# Designing a minibinder against a short-chain dehydrogenase

The target is a short-chain dehydrogenase from Gammaproteobacteria, possibly a single domain of the full protein.

Target sequence: MHILLTGASSGIGRALAVALDAAGHQLSLCGRNPEKLQQTLDQLAHPERHLVRAFCLSDFDAIAEFASSAQERGAVDVLINCAGLNHARGAGHELPKQELDWMLTINCHAPIAMMRAVVPDMLARASGMIVNVLSTVCLFANPNLAGYTASKAALDAYCKVMRKELQPQGVQMLSVYPGGVDTDFRSQQRPEYLSPAQVAEAIVPHLSTKAHVHELVLRPQCESNYS

The site is mostly loops, including R32, the L85 to G90 stretch, N144 and the D184 to R190 region, with helices contributing K36, E99 and W102. The binder has 78 residues.

Starting binder: MSEFRKKLLEAIKGKTLEEAMQFLQSQPDKEEVVKTVSIAEGIPLEDEFQAFSAVLSSFVHEKGLDFKDLDEILDKYF

Computed backbone of the complex, before any changes:
Amino acid sequence: MHILLTGASSGIGRALAVALDAAGHQLSLCGRNPEKLQQTLDQLAHPERHLVRAFCLSDFDAIAEFASSAQERGAVDVLINCAGLNHARGAGHELPKQELDWMLTINCHAPIAMMRAVVPDMLARASGMIVNVLSTVCLFANPNLAGYTASKAALDAYCKVMRKELQPQGVQMLSVYPGGVDTDFRSQQRPEYLSPAQVAEAIVPHLSTKAHVHELVLRPQCESNYS
Amino acid sequence: MSEFRKKLLEAIKGKTLEEAMQFLQSQPDKEEVVKTVSIAEGIPLEDEFQAFSAVLSSFVHEKGLDFKDLDEILDKYF
Repeated sequence: MHILLTGASSGIGRALAVALDAAGHQLSLCGRNPEKLQQTLDQLAHPERHLVRAFCLSDFDAIAEFASSAQERGAVDVLINCAGLNHARGAGHELPKQELDWMLTINCHAPIAMMRAVVPDMLARASGMIVNVLSTVCLFANPNLAGYTASKAALDAYCKVMRKELQPQGVQMLSVYPGGVDTDFRSQQRPEYLSPAQVAEAIVPHLSTKAHVHELVLRPQCESNYS
Repeated sequence: MSEFRKKLLEAIKGKTLEEAMQFLQSQPDKEEVVKTVSIAEGIPLEDEFQAFSAVLSSFVHEKGLDFKDLDEILDKYF
């Protein structure tokens, strides 16, 4: 398949790029940091197979150009919106407006812009799949995460509507809700959290299934089931 | 804002955003910085990314800087 993947330079996005390349897929990969994106390419078996672009997802013209370049190389079968940011811990009434606006730009507006660029061709072919990597914050609220939660919940609500619009036209939409994920940017590892590879492992089988999987909720065993 | 965070902000007051990040990265006991910020704020901060982003978010806001630049600096060092 041809798979367009955002956020490929680290975390879940990097783990997805590695797994999908190993499975023999053609990828169109983007990330903001060119050095980290190269680190992802260094881990691929067939890096030459892929389109790779470094740009910021706040540049919606660059989103449109990247999607156009990907579609020129072949029909995009799957879009995976995996890029996101998670900073701004604190009391909800203290979050600066500009910081919330930035979180909304990257976590909500950018995935919608990517869908806007890719969905028309999927509809013309009556075939395609969109995967949006969200967070369990959409399902289970936590103190000190108001901005992050709002930004992910806005996209989640958008996806719930689009899933119903796209399904009759042969386009599937999967929403993924990961809980705590252990990352390499910590001095202290969290082995009790999900690894990026475990999240990728859970997503990849659903890209070619005959069933329309609507939602995938992934929590590490150390997290509560319903709080 | 905690008294500890105010002291950190004062220590980086004259710095650029990247110099402020470099100052935080140069701290000899980053785990102690994370713990102290977490306790002082009453916020569960689990790692340097969360602690440093909290301090630098205040720095960006107070100096009228761009949160895109904060995100770029966080991406560069984490």

The binding verdicts come from assessing the interfaces of predicted structures, so both structures and outcomes are computed, not measured. Each candidate is compared with the baseline, meaning the best design so far.

## The binder's central loop, helix 4 and tail

The first candidate, D47N/E72P, is predicted to bind more weakly than the start, which remains the baseline. Binder D47 forms a salt bridge with target R186, whereas neutral N47 only grazes target D184. P72 rests against target R32, but proline tends to disrupt a helix such as helix 5. Either substitution could be responsible.

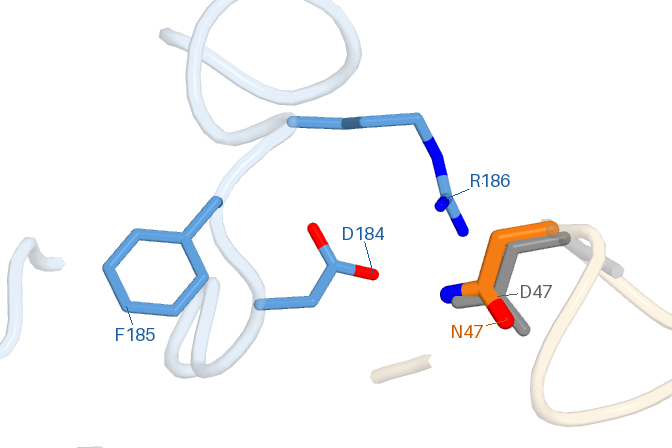
D47N beside target D184, F185 and R186, with the old side chain in gray, the new one in orange and target residues in blue. The close-ups each come from a single predicted structure, whose polar contacts are dashed; some don't hold up in repeat predictions, and the text doesn't count them.

V37L/F78Y is predicted to bind more tightly and becomes the baseline. Binder position 37, in helix 3, has no steady target contact with either side chain. At the tail, Y78 does what F78 did, lying against target F185 and hydrogen bonding to target K36 through its backbone. The contacts don't explain the gain.

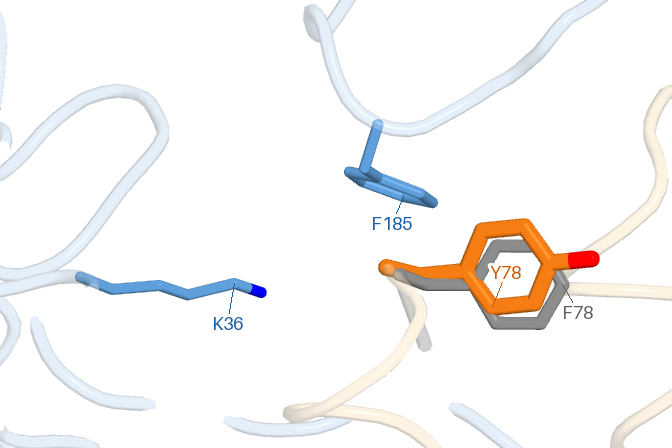
F78Y with target K36 and F185.

With F49V/Q50Y, binding is again predicted to be tighter, and both helix 4 substitutions carry forward. The smaller V49 keeps target F185 but gives up H87. Binder Y50 now covers H87 while retaining glutamine's packing and hydrogen bond with target R89. A ring suits the flat faces of histidine and arginine, so the pair may share this surface better.

Binder D47 also trades its R186 salt bridge for hydrogen bonds to target S187, so that bridge appears dispensable.

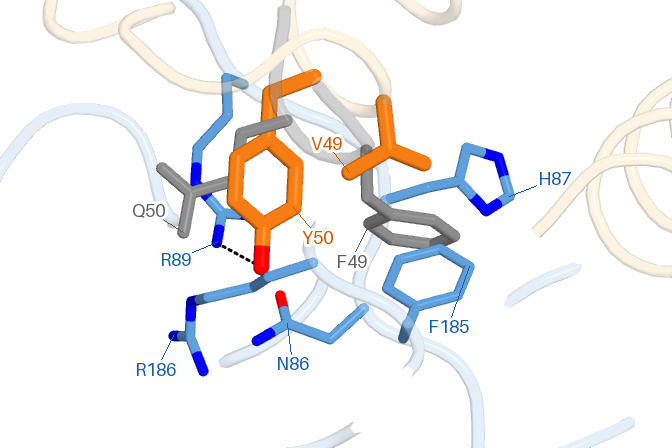
Q50Y and F49V among target N86, H87, R89, F185 and R186.

## Helix 5 and the contacts around it

F67L/Y78S is predicted to bind far more weakly, so the baseline stands. In helix 5, binder F67 spans target P96, Q98, E99 and W102, and leucine no longer reaches P96. S78 keeps the tail's contacts with target K36 and F185, but binder D47 loses its hydrogen bonds to S187. Removing two aromatic rings plausibly costs buried surface, though their shares can't be separated.

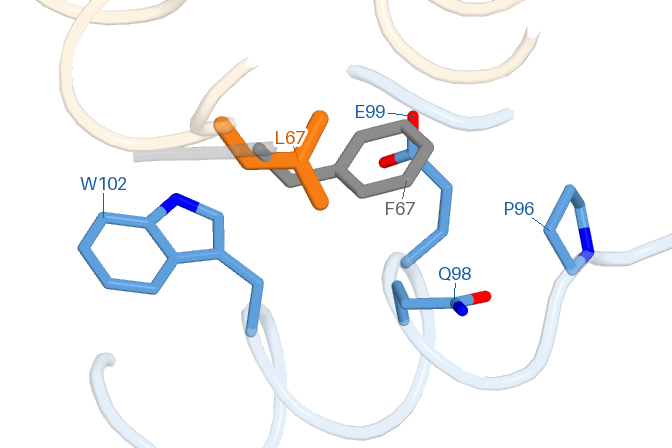
F67L against target P96, Q98, E99 and W102.

Tighter binding is predicted for I12L/A54L/D75H, which becomes the baseline. Binder L12, in helix 1, stays clear of the target, and L54, in helix 4, just brushes target R89. In helix 5, H75 gives up aspartate's salt bridges to target R32 and K36, keeps the backbone hydrogen bond to K36 and adds contact with F185.

Elsewhere, binder L74 also reaches F185, Y78 meets target S187, and binder R5 pairs with target E94. Better coverage of F185 may outweigh the exposed salt bridges and the lost hydrogen bonds of Y50 and Y78, but no substitution is tested alone.

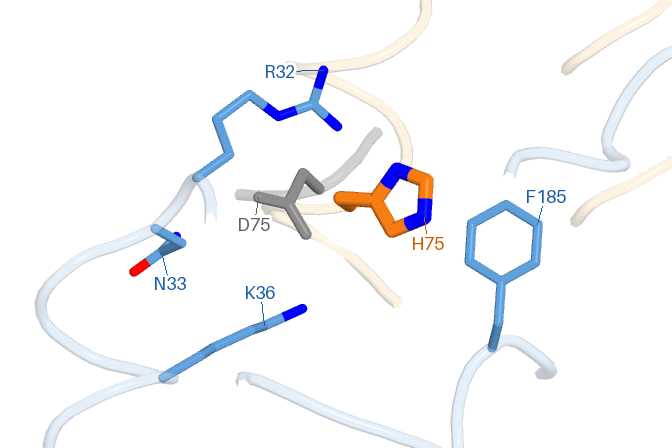
D75H near target R32, N33, K36 and F185.

L45D/V49L/L74V is predicted to bind much more weakly, with no reliable bound arrangement, and is dropped. In the baseline, binder L45 lies along target R89, V49 touches F185, and L74 contacts H87 and F185. Aspartate could pair with arginine in principle, but it removes a greasy surface. Valine at 74 is also shorter and less suited to a helix.

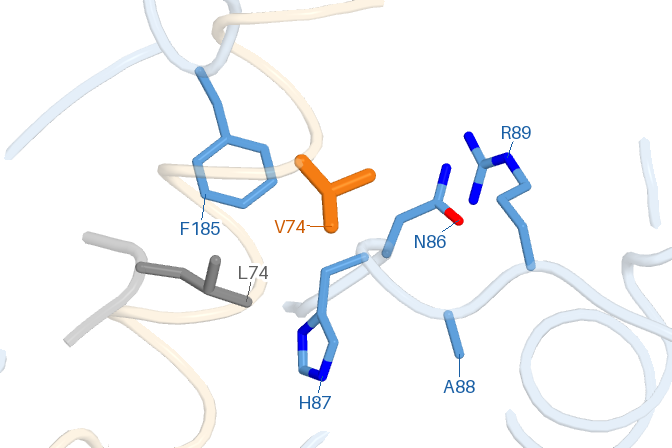
L74V laid onto the baseline pose, near target H87, R89 and F185.

For E46K/H61N/Y78F, the prediction is far weaker binding, and the baseline holds. Binder K46, in the central loop, gains contacts with target R190 and Y193, while N61 keeps histidine's contact with P96. F78 regains a backbone hydrogen bond to target K36 but leaves F185 and S187, and binder D47 loses S187 too. The tyrosine hydroxyl may help seat this region, although placing lysine beside R190 could also be costly.

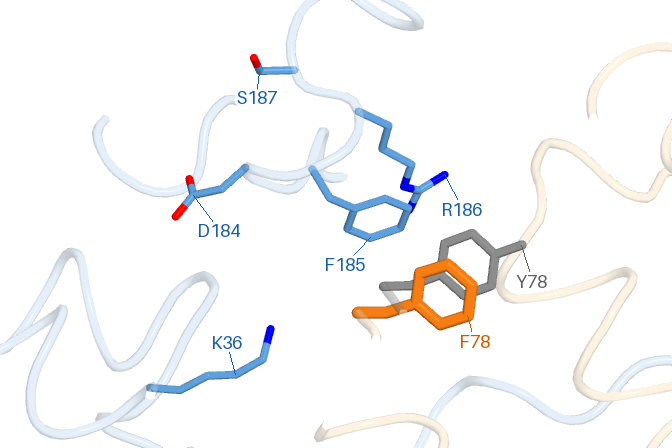
Y78F with target K36 and the D184 to S187 stretch.

F67E/Y78I is likewise predicted to bind far more weakly and is discarded, with no trustworthy pose to inspect. It replaces the binder ring on target P96 and W102 with a carboxylate, which would sit near acidic target E99. It also removes the ring on target F185 and S187. Charge repulsion and lost packing are both reasonable suspects.

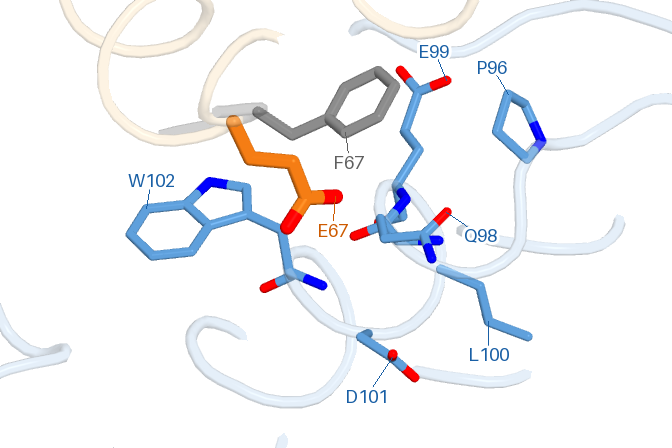
F67E overlaid on the baseline pose, by target P96, Q98, E99 and W102.

## The loop at target N144 and S187, and the R32 patch

Much weaker binding is predicted for I43L/D71A, which finds no dependable docking position and is not kept. Binder I43, in the central loop, normally rests on target N144. Binder D71, in helix 5, forms a salt bridge with target R32 and a hydrogen bond with W102, neither of which alanine's side chain can make. That looks like the larger loss, but leucine's different branching may matter too.

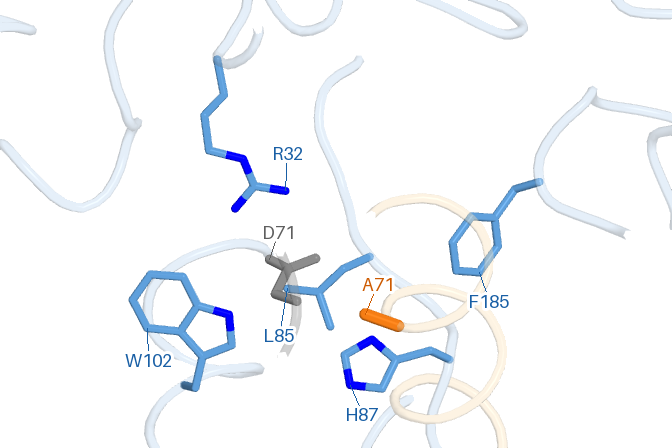
D71A placed on the baseline pose, with target R32, L85, H87 and W102.

I43L/D47W is predicted to bind far more weakly as well, leaving the baseline in place and the pose uncertain. Baseline D47 hydrogen bonds to target S187 and to the backbones of S187 and Q188. A bulky indole cannot reproduce the way a small carboxylate accepts hydrogen bonds. Since I43L recurs, though, it could contribute to both this result and the previous one.

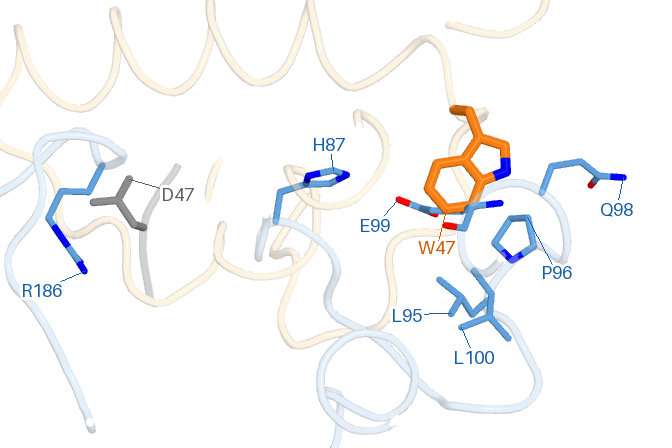
D47W superimposed on the baseline pose, with target H87, P96, E99 and R186.

The E31R/I43V candidate is predicted to bind much more weakly, without a credible pose, and is set aside. Binder E31, in helix 3, only skims target Q188, and valine trims just one carbon from the side chain on target N144. Those modest contacts don't account for so large a drop. The charge reversal or the binder's own packing may be involved.

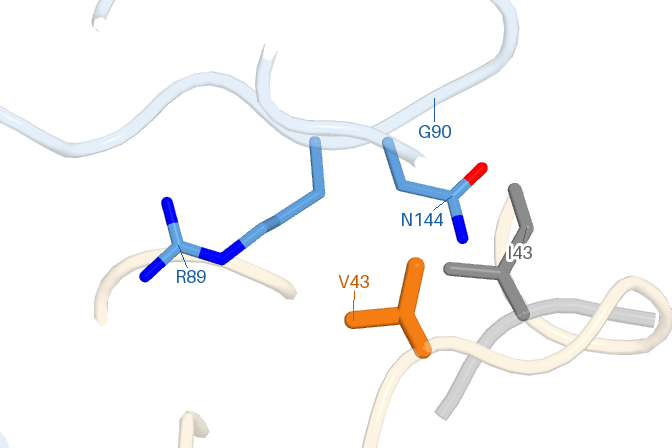
I43V on the baseline pose, beside target R89, G90 and N144.

I43H/D47Y/V49L also leaves the baseline standing, as it is predicted to bind far more weakly and has no well-defined pose. It puts a polar ring at the binder's N144 contact, replaces the carboxylate that holds target S187, and lengthens the side chain on target F185. With neighboring contacts disturbed together, the cause stays open.

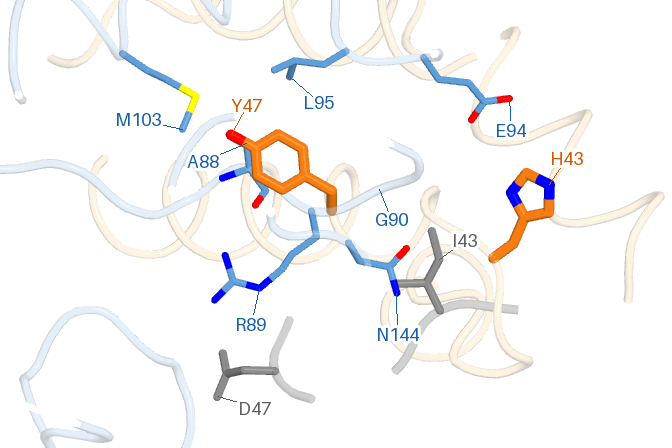
D47Y and I43H laid over the baseline pose, with target R89, G90, E94 and N144.

## The faces meeting target W102, H87 and F185

K68V/D71Y/H75V is predicted to bind far more weakly, and none of these helix 5 substitutions is kept. Binder V68 retains target W102 but loses C56. Y71 lies against target R32, L85 and W102 without aspartate's salt bridge or hydrogen bond, and V75 leaves F185 for N33.

Binder E72 picks up a salt bridge to R32, while F67 loses W102. The placement of the charge, along with the surrounding packing, seems to matter more than simply having a bridge to R32.

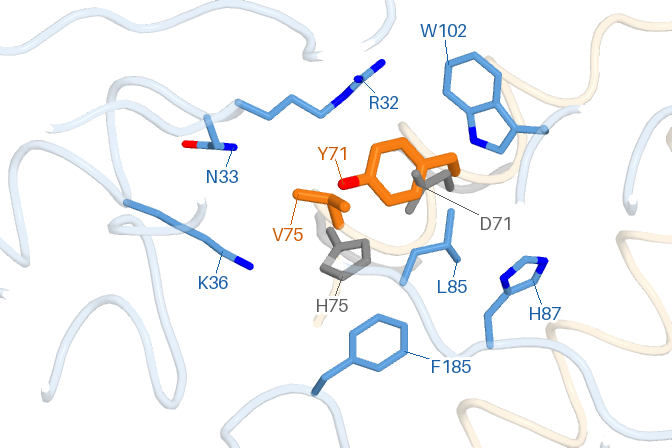
D71Y and H75V among target R32, N33, K36, L85, W102 and F185.

Predicted binding is much weaker for V49A/L54I/Y78E, so the baseline is unchanged. Binder A49 and E78 still touch target F185, and I54 settles against R89. However, position 78 loses target S187, binder D47 loses its hydrogen bonds there, and the R5 bridge to target E94 disappears. D47 also lets go in the Y78S and Y78F candidates, suggesting that tyrosine helps support this arrangement.

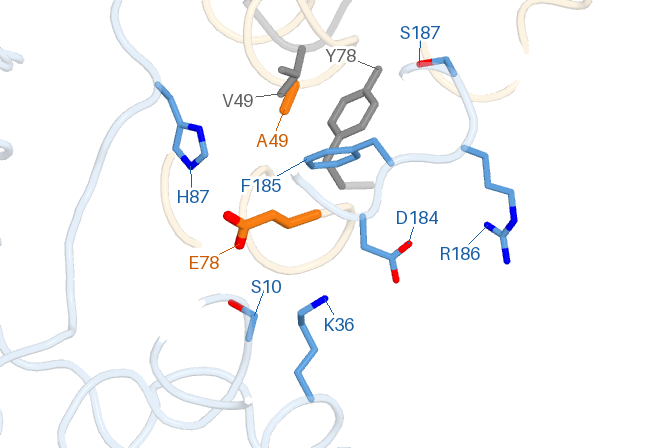
Y78E and V49A near target K36, H87, F185, R186 and S187.

Y50D/D71V is predicted to bind far more weakly, yields no reliable complex and is dropped. It removes the binder ring covering target H87 and R89, along with the carboxylate linking target R32 and W102. An aspartate near R89 might look attractive, but any benefit fails to offset the combined losses.

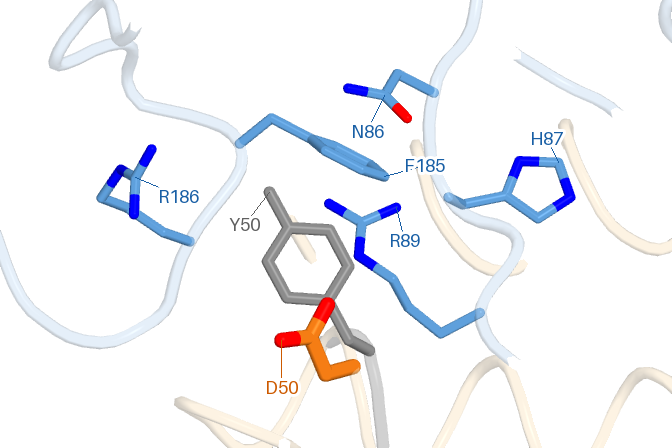
Y50D set onto the baseline pose, facing target N86, H87, R89 and F185.

Far weaker binding is the prediction for V49I/L74A, which has no settled pose and is not carried forward. Alanine removes most of the binder side chain that contacts target H87 and F185, probably leaving a gap. Isoleucine adds a carbon on the same patch, but from another helix, where it may crowd its neighbors instead of filling that space.

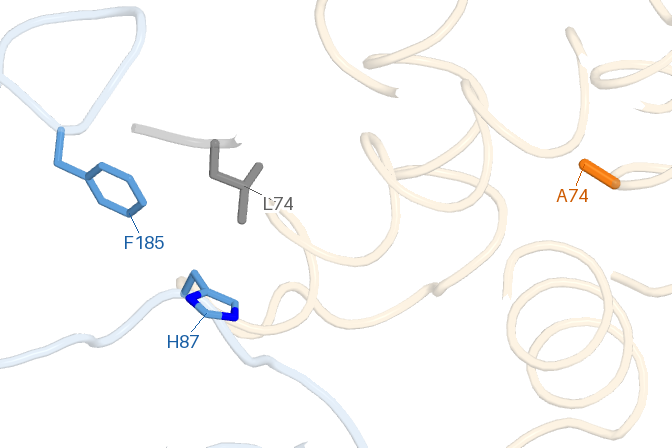
L74A shown on the baseline pose, next to target H87 and F185.

I43N/F67R is predicted to bind much more weakly and gives no convincing pose, so the baseline stays. Asparagine makes the binder's contact with target N144 polar. Arginine could in principle pair with target E99, but it lacks phenylalanine's rigid, nonpolar face for P96 and W102. Lost hydrophobic packing at either position is a plausible cause.

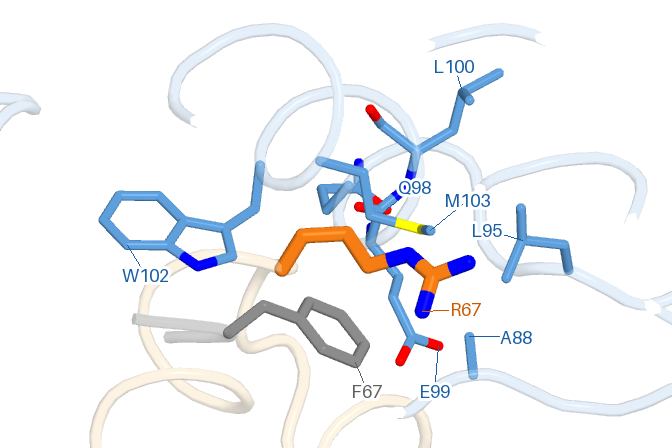
F67R mapped onto the baseline pose, near target Q98, E99 and W102.

## The whole interface

The best design is the one reached with I12L/A54L/D75H, carrying I12L/V37L/F49V/Q50Y/A54L/D75H/F78Y in all. It is predicted to bind far more tightly than the start, with a confidently modelled interface.

Final binder: MSEFRKKLLEALKGKTLEEAMQFLQSQPDKEEVVKTLSIAEGIPLEDEVYAFSLVLSSFVHEKGLDFKDLDEILHKYY

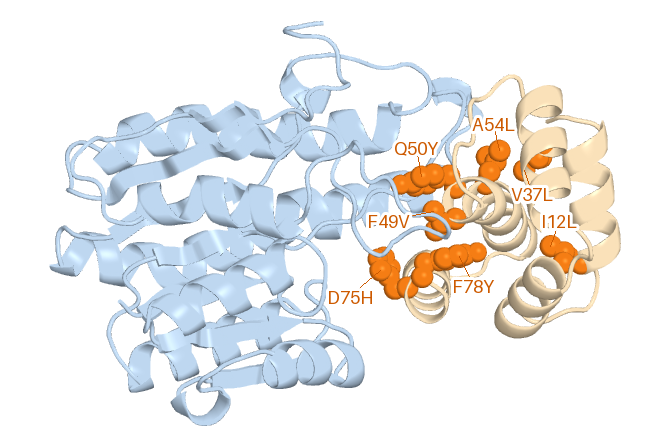
The final complex, with the target in pale blue, the binder in pale orange and side chains that differ from the start as orange spheres.

Every candidate combines substitutions, so preferences at single positions are inferences. The predictions favor close packing around target H87, R89 and F185: a compact valine at binder position 49, tyrosines at 50 and 78, leucine at 74 and histidine at 75. They also favor phenylalanine at 67 across target P96 and W102, isoleucine at 43 on N144, and leucine at 45 along R89.

The main polar anchors are short carboxylates, with binder D47 holding the target's S187 and Q188 loop and D71 linking R32 and W102. The predictions argue against replacing these aspartates, shortening L74, swapping the rings at 50, 67 or 78 for charged side chains, or assuming that a conservative change at 43, 49 or 78 is safe.